Engineer: The target is a four helix bundle protein from Bacteria candidate phyla: MPIKSFRDLEVYNESLELAIEVDKLLRTFPKDEKFLLIDQMKRASRGIAPLIAEGYAKRESIKEFQKFVRDALAEANEMLTHLELAIRFKYVKDQETGTGLIEGYDRLGKKLTNLKDHWQNFK

The starting nanobody, numbered sequentially along its chain, is: QVQLQESGGGLVQAGGSLRLSCTTSGFTSSIYTISWFRQAPGEEREFVGAIRARIGVTYYADSVKGRFTISRDNAKNTFYLQMNSLKTEDTAVYYCAATVDPYVDGFRPEDFDYWGQGTQVTVSS

Folding the sequences together gives this model.
Amino acid sequence: MPIKSFRDLEVYNESLELAIEVDKLLRTFPKDEKFLLIDQMKRASRGIAPLIAEGYAKRESIKEFQKFVRDALAEANEMLTHLELAIRFKYVKDQETGTGLIEGYDRLGKKLTNLKDHWQNFK
Amino acid sequence: QVQLQESGGGLVQAGGSLRLSCTTSGFTSSIYTISWFRQAPGEEREFVGAIRARIGVTYYADSVKGRFTISRDNAKNTFYLQMNSLKTEDTAVYYCAATVDPYVDGFRPEDFDYWGQGTQVTVSS
Repeated sequence: MPIKSFRDLEVYNESLELAIEVDKLLRTFPKDEKFLLIDQMKRASRGIAPLIAEGYAKRESIKEFQKFVRDALAEANEMLTHLELAIRFKYVKDQETGTGLIEGYDRLGKKLTNLKDHWQNFK
Repeated sequence: QVQLQESGGGLVQAGGSLRLSCTTSGFTSSIYTISWFRQAPGEEREFVGAIRARIGVTYYADSVKGRFTISRDNAKNTFYLQMNSLKTEDTAVYYCAATVDPYVDGFRPEDFDYWGQGTQVTVSS
């Protein structure tokens, strides 16, 4: 579909769906992590989509666009670290779900890098 | 019109492998989840596994974990169920099903709006 809104961006939709799956995963984590790892993962996963939307809104400035997309990429990378830690702590009971989410954020990060570096192709 | 078509069923010896395909067409909205179900004679449809089509996250019933794998080929609009280490208990009609609604999270048959016609898998001892 032609891109007429930030809602048409694949990275926006992927970030939302990943955040939903993370929310489901976090419901199974120990309650002791509520204000630690759970809170950090909620913030990182849910922060990606708004940053993409803000970058899209400011896309007439290449510097502003790249800044917000870079910030979204930073959140995606943070999720890779959080998911790795969660797996090593044995909080993720289904290894395939954990691996799938790591791969999902890795792909998202690559798409965000491509979007940041080639934004003229998406105007 | 929206269509799901399963293929790849057949007869296989216990311990063997089969790969089922679910080819999708006619969807005007993005598919959120593709799920595989199975139904043995006289039984209810049983969840086998699912994949979130966009992000690739998978889910499996305990009875098939480690033996079955779901994957996709977006270029062909096709989803696969790879079944390894098959047991006679895996004998059933296998269905693929789809929902386009990202707010439907469950894996019960009523959570899915679109269904294929099914393909028979028979595992002989």

Analyst: Every structure and binding outcome here is a prediction from modelled complexes, not a measurement.

Engineer: Binder Ile55, in CDR2, rests against target Glu14, Glu17, Leu18 and Glu21, with a backbone hydrogen bond to Arg107. Does Ile55→Phe make the binder stick better?

Analyst: No, predicted binding is far worse. The mutant has no reliable placement on the target, perhaps because the ring is too bulky for that spot.

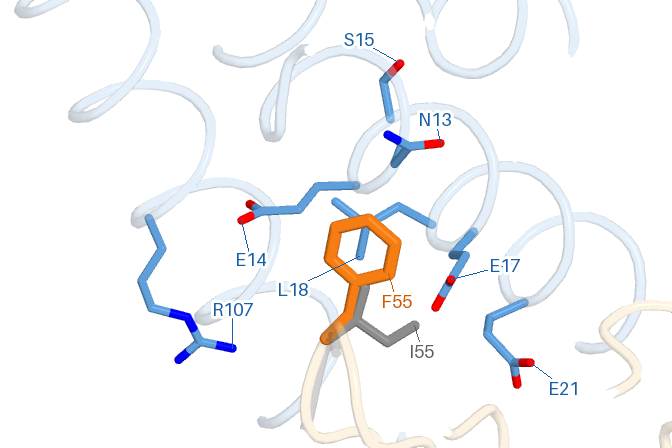
Ile55→Phe overlaid on the earlier pose near target Glu14, Glu17, Leu18 and Glu21, with the old side chain gray, the new one orange and target residues blue. These views use one predicted model apiece and draw its polar contacts as dashes; some don't hold up in repeat predictions, and the text doesn't count them.

Engineer: Binder Asp111, in CDR3, has no lasting contact with the target. Is Asp111→Glu enhancing, neutral or detrimental?

Analyst: Enhancing, by prediction, and this becomes the working design. Glu111 makes no steady contact either. Elsewhere, binder Tyr59 meets target Thr97, binder Pro102 meets target Ile20, and binder Val104 gains a backbone hydrogen bond to target Lys24, while binder Asp105 eases away from that lysine. The longer side chain may act indirectly by shifting the loop.

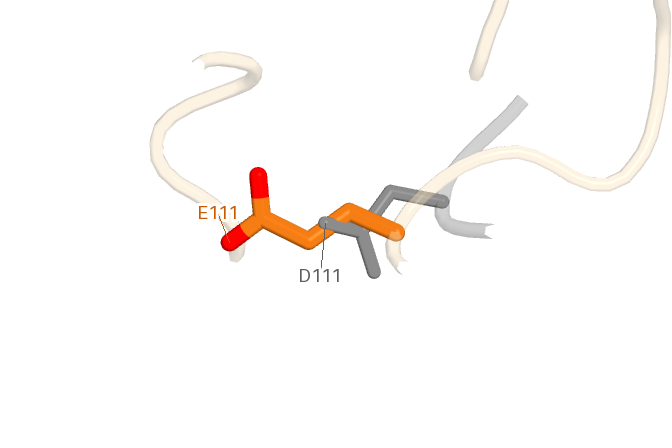
Asp111→Glu, with no target residue near enough to draw.

Engineer: Binder Tyr59, in CDR2, hydrogen-bonds to target Glu21 and leans on Thr97. How does Tyr59→Phe fare against the working design?

Analyst: It is predicted to fare about equally and is not kept. The ring still meets target Thr97 but the hydrogen bond is gone, suggesting that the hydroxyl adds little.

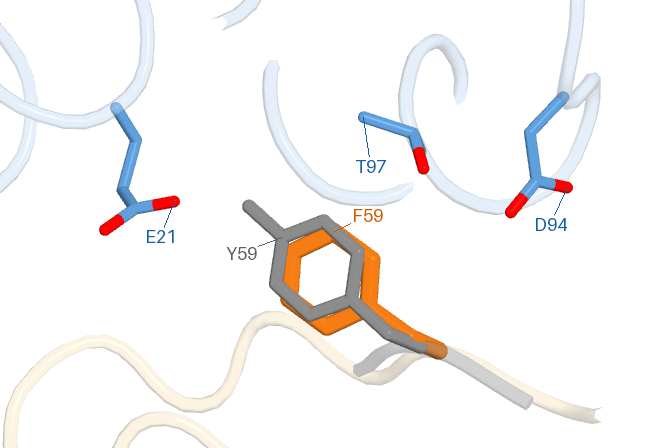
Tyr59→Phe beside target Glu21, Asp94 and Thr97.

Engineer: Binder Arg54, in CDR2, lies along target Asn13, Glu14 and Glu17, forming a salt bridge with Glu17. What's the binding outcome of Arg54→Leu?

Analyst: A predicted reduction. Leucine touches the same residues, and binder Tyr32 gains a hydrogen bond to target Lys24, but the salt bridge disappears. This acidic patch probably prefers a positive charge.

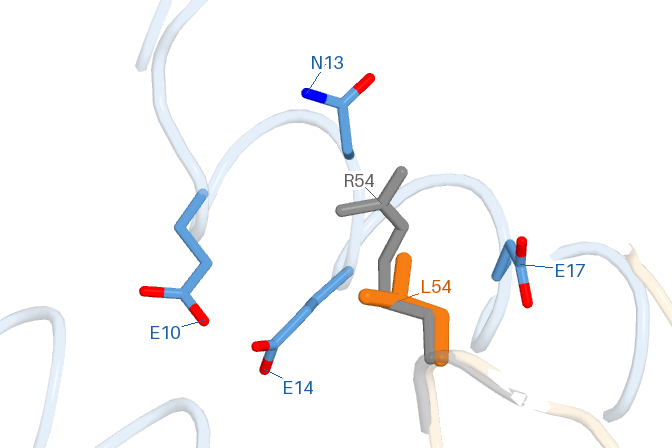
Arg54→Leu beside target Glu10, Asn13, Glu14 and Glu17.

Engineer: Binder Asp105, in CDR3, only grazes target Lys24. Does Asp105→Ile improve binding?

Analyst: No, modelled binding is much worse. Isoleucine also just brushes target Lys24, and binder Val104 loses its backbone hydrogen bond to that residue. Replacing a negative charge near the lysine with a branched hydrophobic group may cost attraction and unsettle the loop.

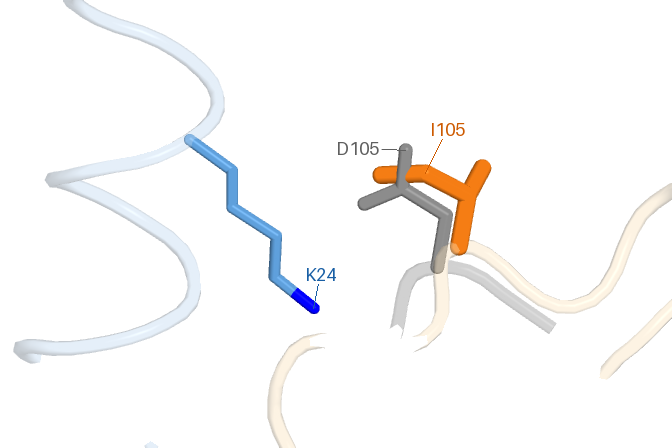
Asp105→Ile next to target Lys24.

Engineer: Back at binder Arg54, with its salt bridge to target Glu17, how would you classify Arg54→Tyr?

Analyst: Strongly detrimental in the prediction, with no dependable binding arrangement. Like leucine, tyrosine removes the charge, and its rigid ring may also fit poorly where a flexible chain lay.

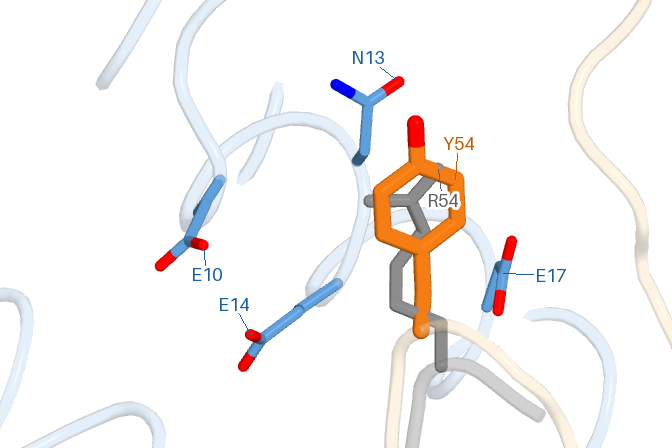
Arg54→Tyr with target Glu10, Asn13, Glu14 and Glu17.

Engineer: Binder Ile55 still sits against target Leu18 and the surrounding glutamates. How does Ile55→Thr fare?

Analyst: It is predicted to fare far worse, and its position on the target is uncertain. Threonine keeps the branching but is smaller and polar, so it probably covers target Leu18 and the glutamates' carbon stems less well.

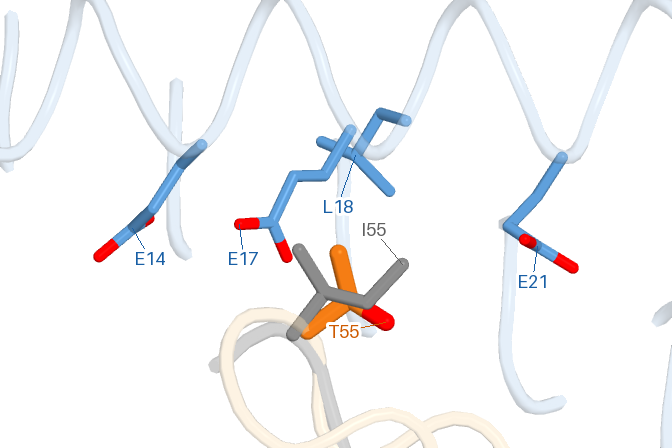
Ile55→Thr overlaid on the earlier pose, with target Glu14, Glu17, Leu18 and Glu21.

Engineer: What comes of Arg54→Pro, replacing the binder arginine that runs along target Asn13, Glu14 and Glu17?

Analyst: A large drop in predicted binding, with no trustworthy complex. Proline lacks both the charge and the reach, and its constrained backbone may distort CDR2.

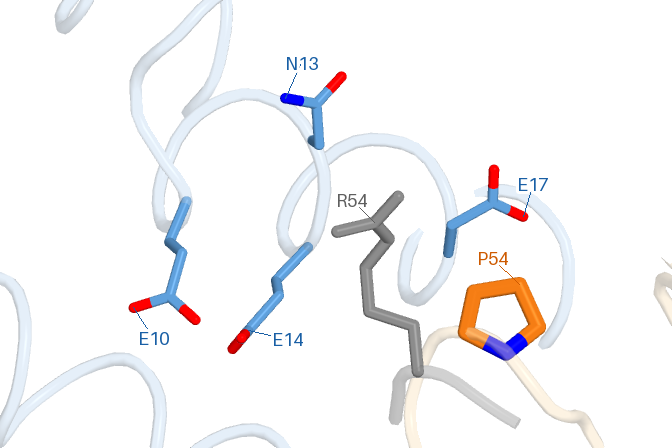
Arg54→Pro near target Glu10, Asn13, Glu14 and Glu17.

Engineer: Given binder Asp105's light contact with target Lys24, does Asp105→Gln help the binder stick?

Analyst: No, predicted binding is worse. Glutamine skims target Ile20 and Lys24. Binder Tyr59 loses its contact with target Thr97, and binder Pro102 loses both its contact with target Ile20 and a backbone hydrogen bond to Lys24. Glutamine costs less than isoleucine, so polarity may help, but both results point to a preference for the short, charged aspartate.

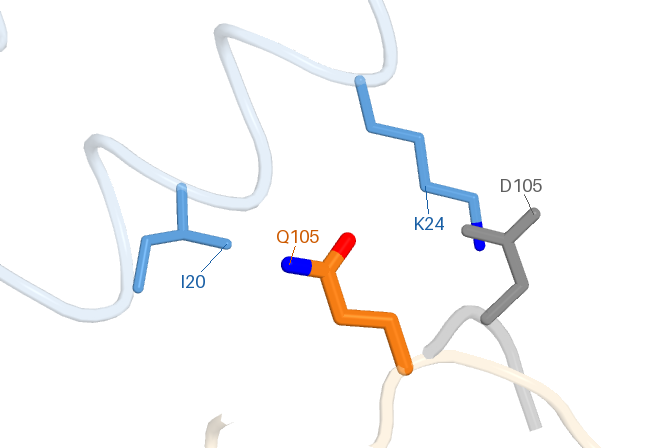
Asp105→Gln beside target Ile20 and Lys24.

Engineer: With Glu111 in the binder, its Ile55 retains the contacts with target Glu14, Glu17, Leu18, Glu21 and Arg107. Is Ile55→Phe enhancing, neutral or detrimental in this background?

Analyst: Severely detrimental to predicted affinity, again without a reliable placement. The CDR3 mutation apparently does nothing to accommodate the ring.

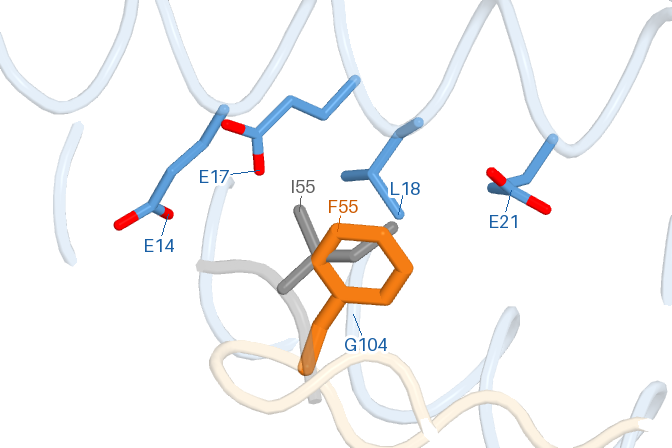
Ile55→Phe among target Glu14, Glu17, Leu18, Glu21 and Gly104.

Engineer: Binder Tyr59 contacts target Glu21 and Thr97, while binder Gly106, in CDR3, has no steady partner. How does a mutant with both Tyr59→Phe and Gly106→Asp fare?

Analyst: It is predicted to fare better, and both mutations join the working design. Phe59 only brushes target Glu21 and Thr97, and Asp106 has no lasting contact. Binder Tyr103 and Asp105 now settle against target Lys24, though Asp105 also nears the like-charged target Glu21. Binder Val104 loses its backbone hydrogen bond to target Lys24, and the binder's framework Lys65 loses its salt bridge to target Asp94.

Since Tyr59→Phe alone is neutral, Gly106→Asp probably matters, by itself or through the pairing. Replacing a flexible glycine may steady CDR3.

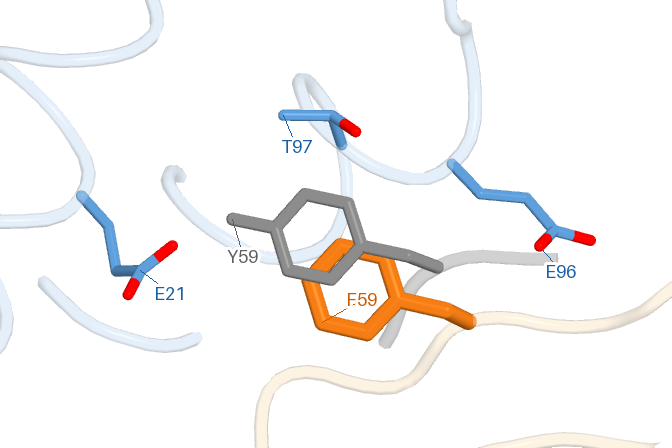
Tyr59→Phe with target Glu21, Glu96 and Thr97.

Engineer: Binder Tyr32, in CDR1, rests on target Glu17 and hydrogen-bonds to Glu21. Binder Tyr103, in CDR3, lies against target Ile20 and Lys24. What's the outcome of Tyr32→Leu with Tyr103→Phe?

Analyst: A steep predicted reduction, leaving no convincing pose. Both hydroxyls go, along with the ring at position 32. Losing the bond to target Glu21 is a plausible cause, but the two mutations cannot be separated here.

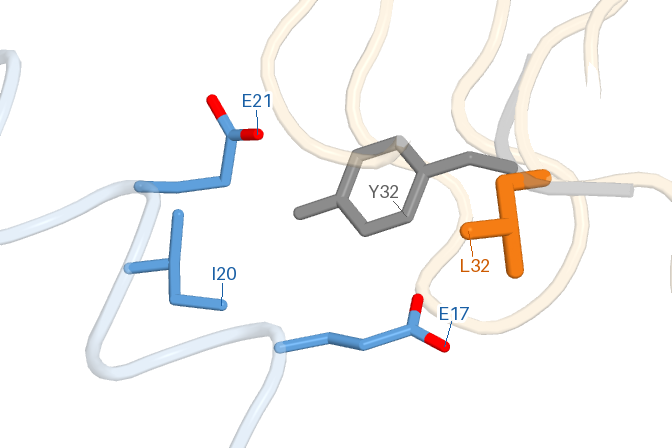
Tyr32→Leu near target Glu17, Ile20 and Glu21.

Engineer: With binder Tyr32 touching target Glu17 and Glu21, does Tyr32→Arg strengthen binding?

Analyst: No, computed binding is far worse, and no clear arrangement emerges. A complementary charge seems insufficient here, where tyrosine's flat ring and well-placed hydroxyl may be what counts.

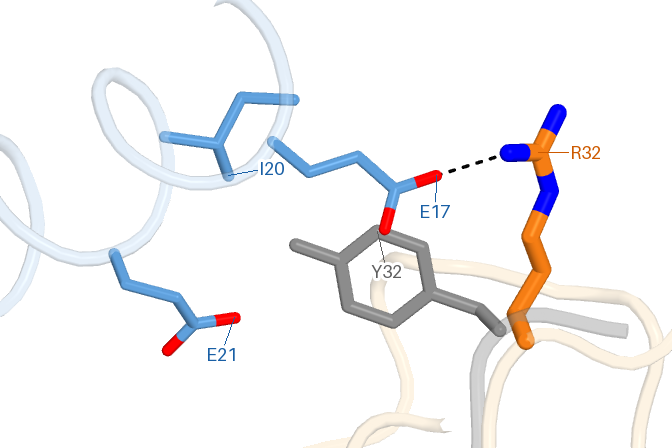
Tyr32→Arg near target Glu17, Ile20 and Glu21.

Engineer: Binder Ile55 now touches target Glu17, Leu18 and Glu21 and keeps its backbone bond to Arg107. How would you classify Ile55→Ala?

Analyst: Highly detrimental, by prediction, with no settled pose. Alanine probably leaves a gap. Together with phenylalanine and threonine, it suggests that the site needs a hydrophobic side chain of about isoleucine's size and shape.

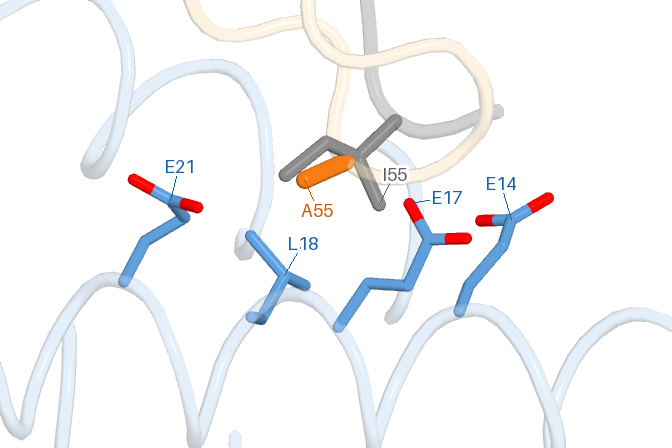
Ile55→Ala among target Glu14, Glu17, Leu18 and Glu21.

Engineer: Binder Arg52, in CDR2, presses against target Glu21 in a salt bridge, while sitting near the positive target Lys24. How does Arg52→Gly fare?

Analyst: Far worse in the prediction, and the mutant cannot be placed with confidence. Losing the bridge and the side chain's bulk likely outweighs any relief from repulsion, and glycine may loosen the loop.

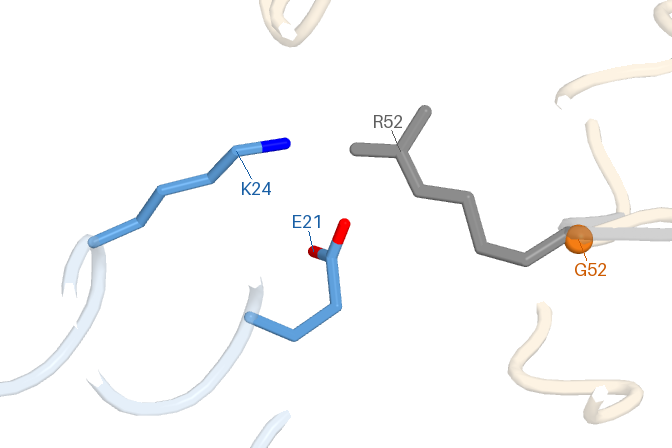
Arg52→Gly overlaid on the earlier pose, with target Glu21 and Lys24.

Engineer: Binder Val57, in CDR2, scarcely reaches target Gly100 and Leu101. What's the binding outcome of Val57→Leu?

Analyst: A predicted improvement, so it enters the working design. Leucine nestles against target Glu21, Thr97 and Gly100. Its extra length probably fills space that valine leaves open.

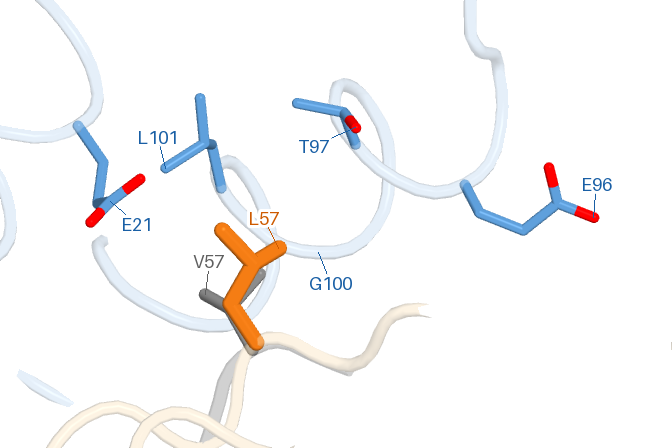
Val57→Leu beside target Glu21, Glu96, Thr97, Gly100 and Leu101.

Engineer: Which design is best overall?

Analyst: The one carrying Val57→Leu, Tyr59→Phe, Gly106→Asp and Asp111→Glu. It is predicted to bind far better than the start, with a confidently modelled interface. Its sequence is: QVQLQESGGGLVQAGGSLRLSCTTSGFTSSIYTISWFRQAPGEEREFVGAIRARIGLTFYADSVKGRFTISRDNAKNTFYLQMNSLKTEDTAVYYCAATVDPYVDDFRPEEFDYWGQGTQVTVSS

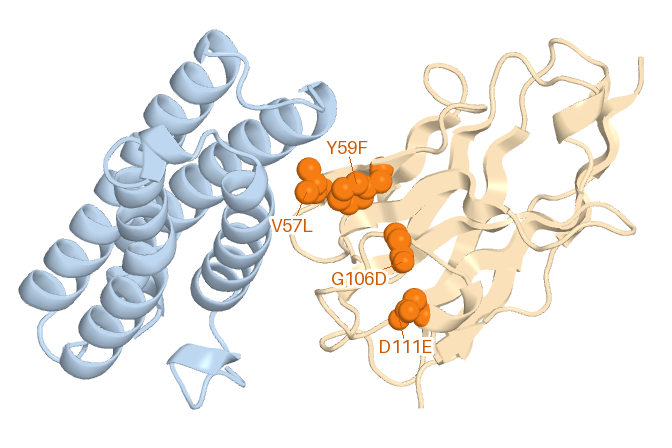
The final complex, with the target pale blue, the binder pale orange and side chains that differ from the start as orange spheres.

Engineer: What does this target want from a binder?

Analyst: The predictions favor matching its acidic helical face in both charge and shape. In CDR2, that means Arg54 pairing with target Glu10 and Glu17, Arg52 pairing with target Glu21, Ile55 fitting against target Leu18, and Leu57 reaching target Thr97 and Gly100. In CDR1, they favor Tyr32, which lies on target Glu17 and hydrogen-bonds to Glu21. The hydroxyl at binder position 59 appears dispensable.

In CDR3, they favor Pro102 and Tyr103 against target Ile20 and Lys24, with Asp105 forming a salt bridge to that lysine. Binder positions without steady contacts, such as 111 and probably 106, can help too, perhaps by shaping the loop.

They disfavor removing either binder arginine's charge, making position 55 aromatic, smaller or polar, swapping Tyr32 for arginine, and neutralizing Asp105, especially with a hydrophobic side chain.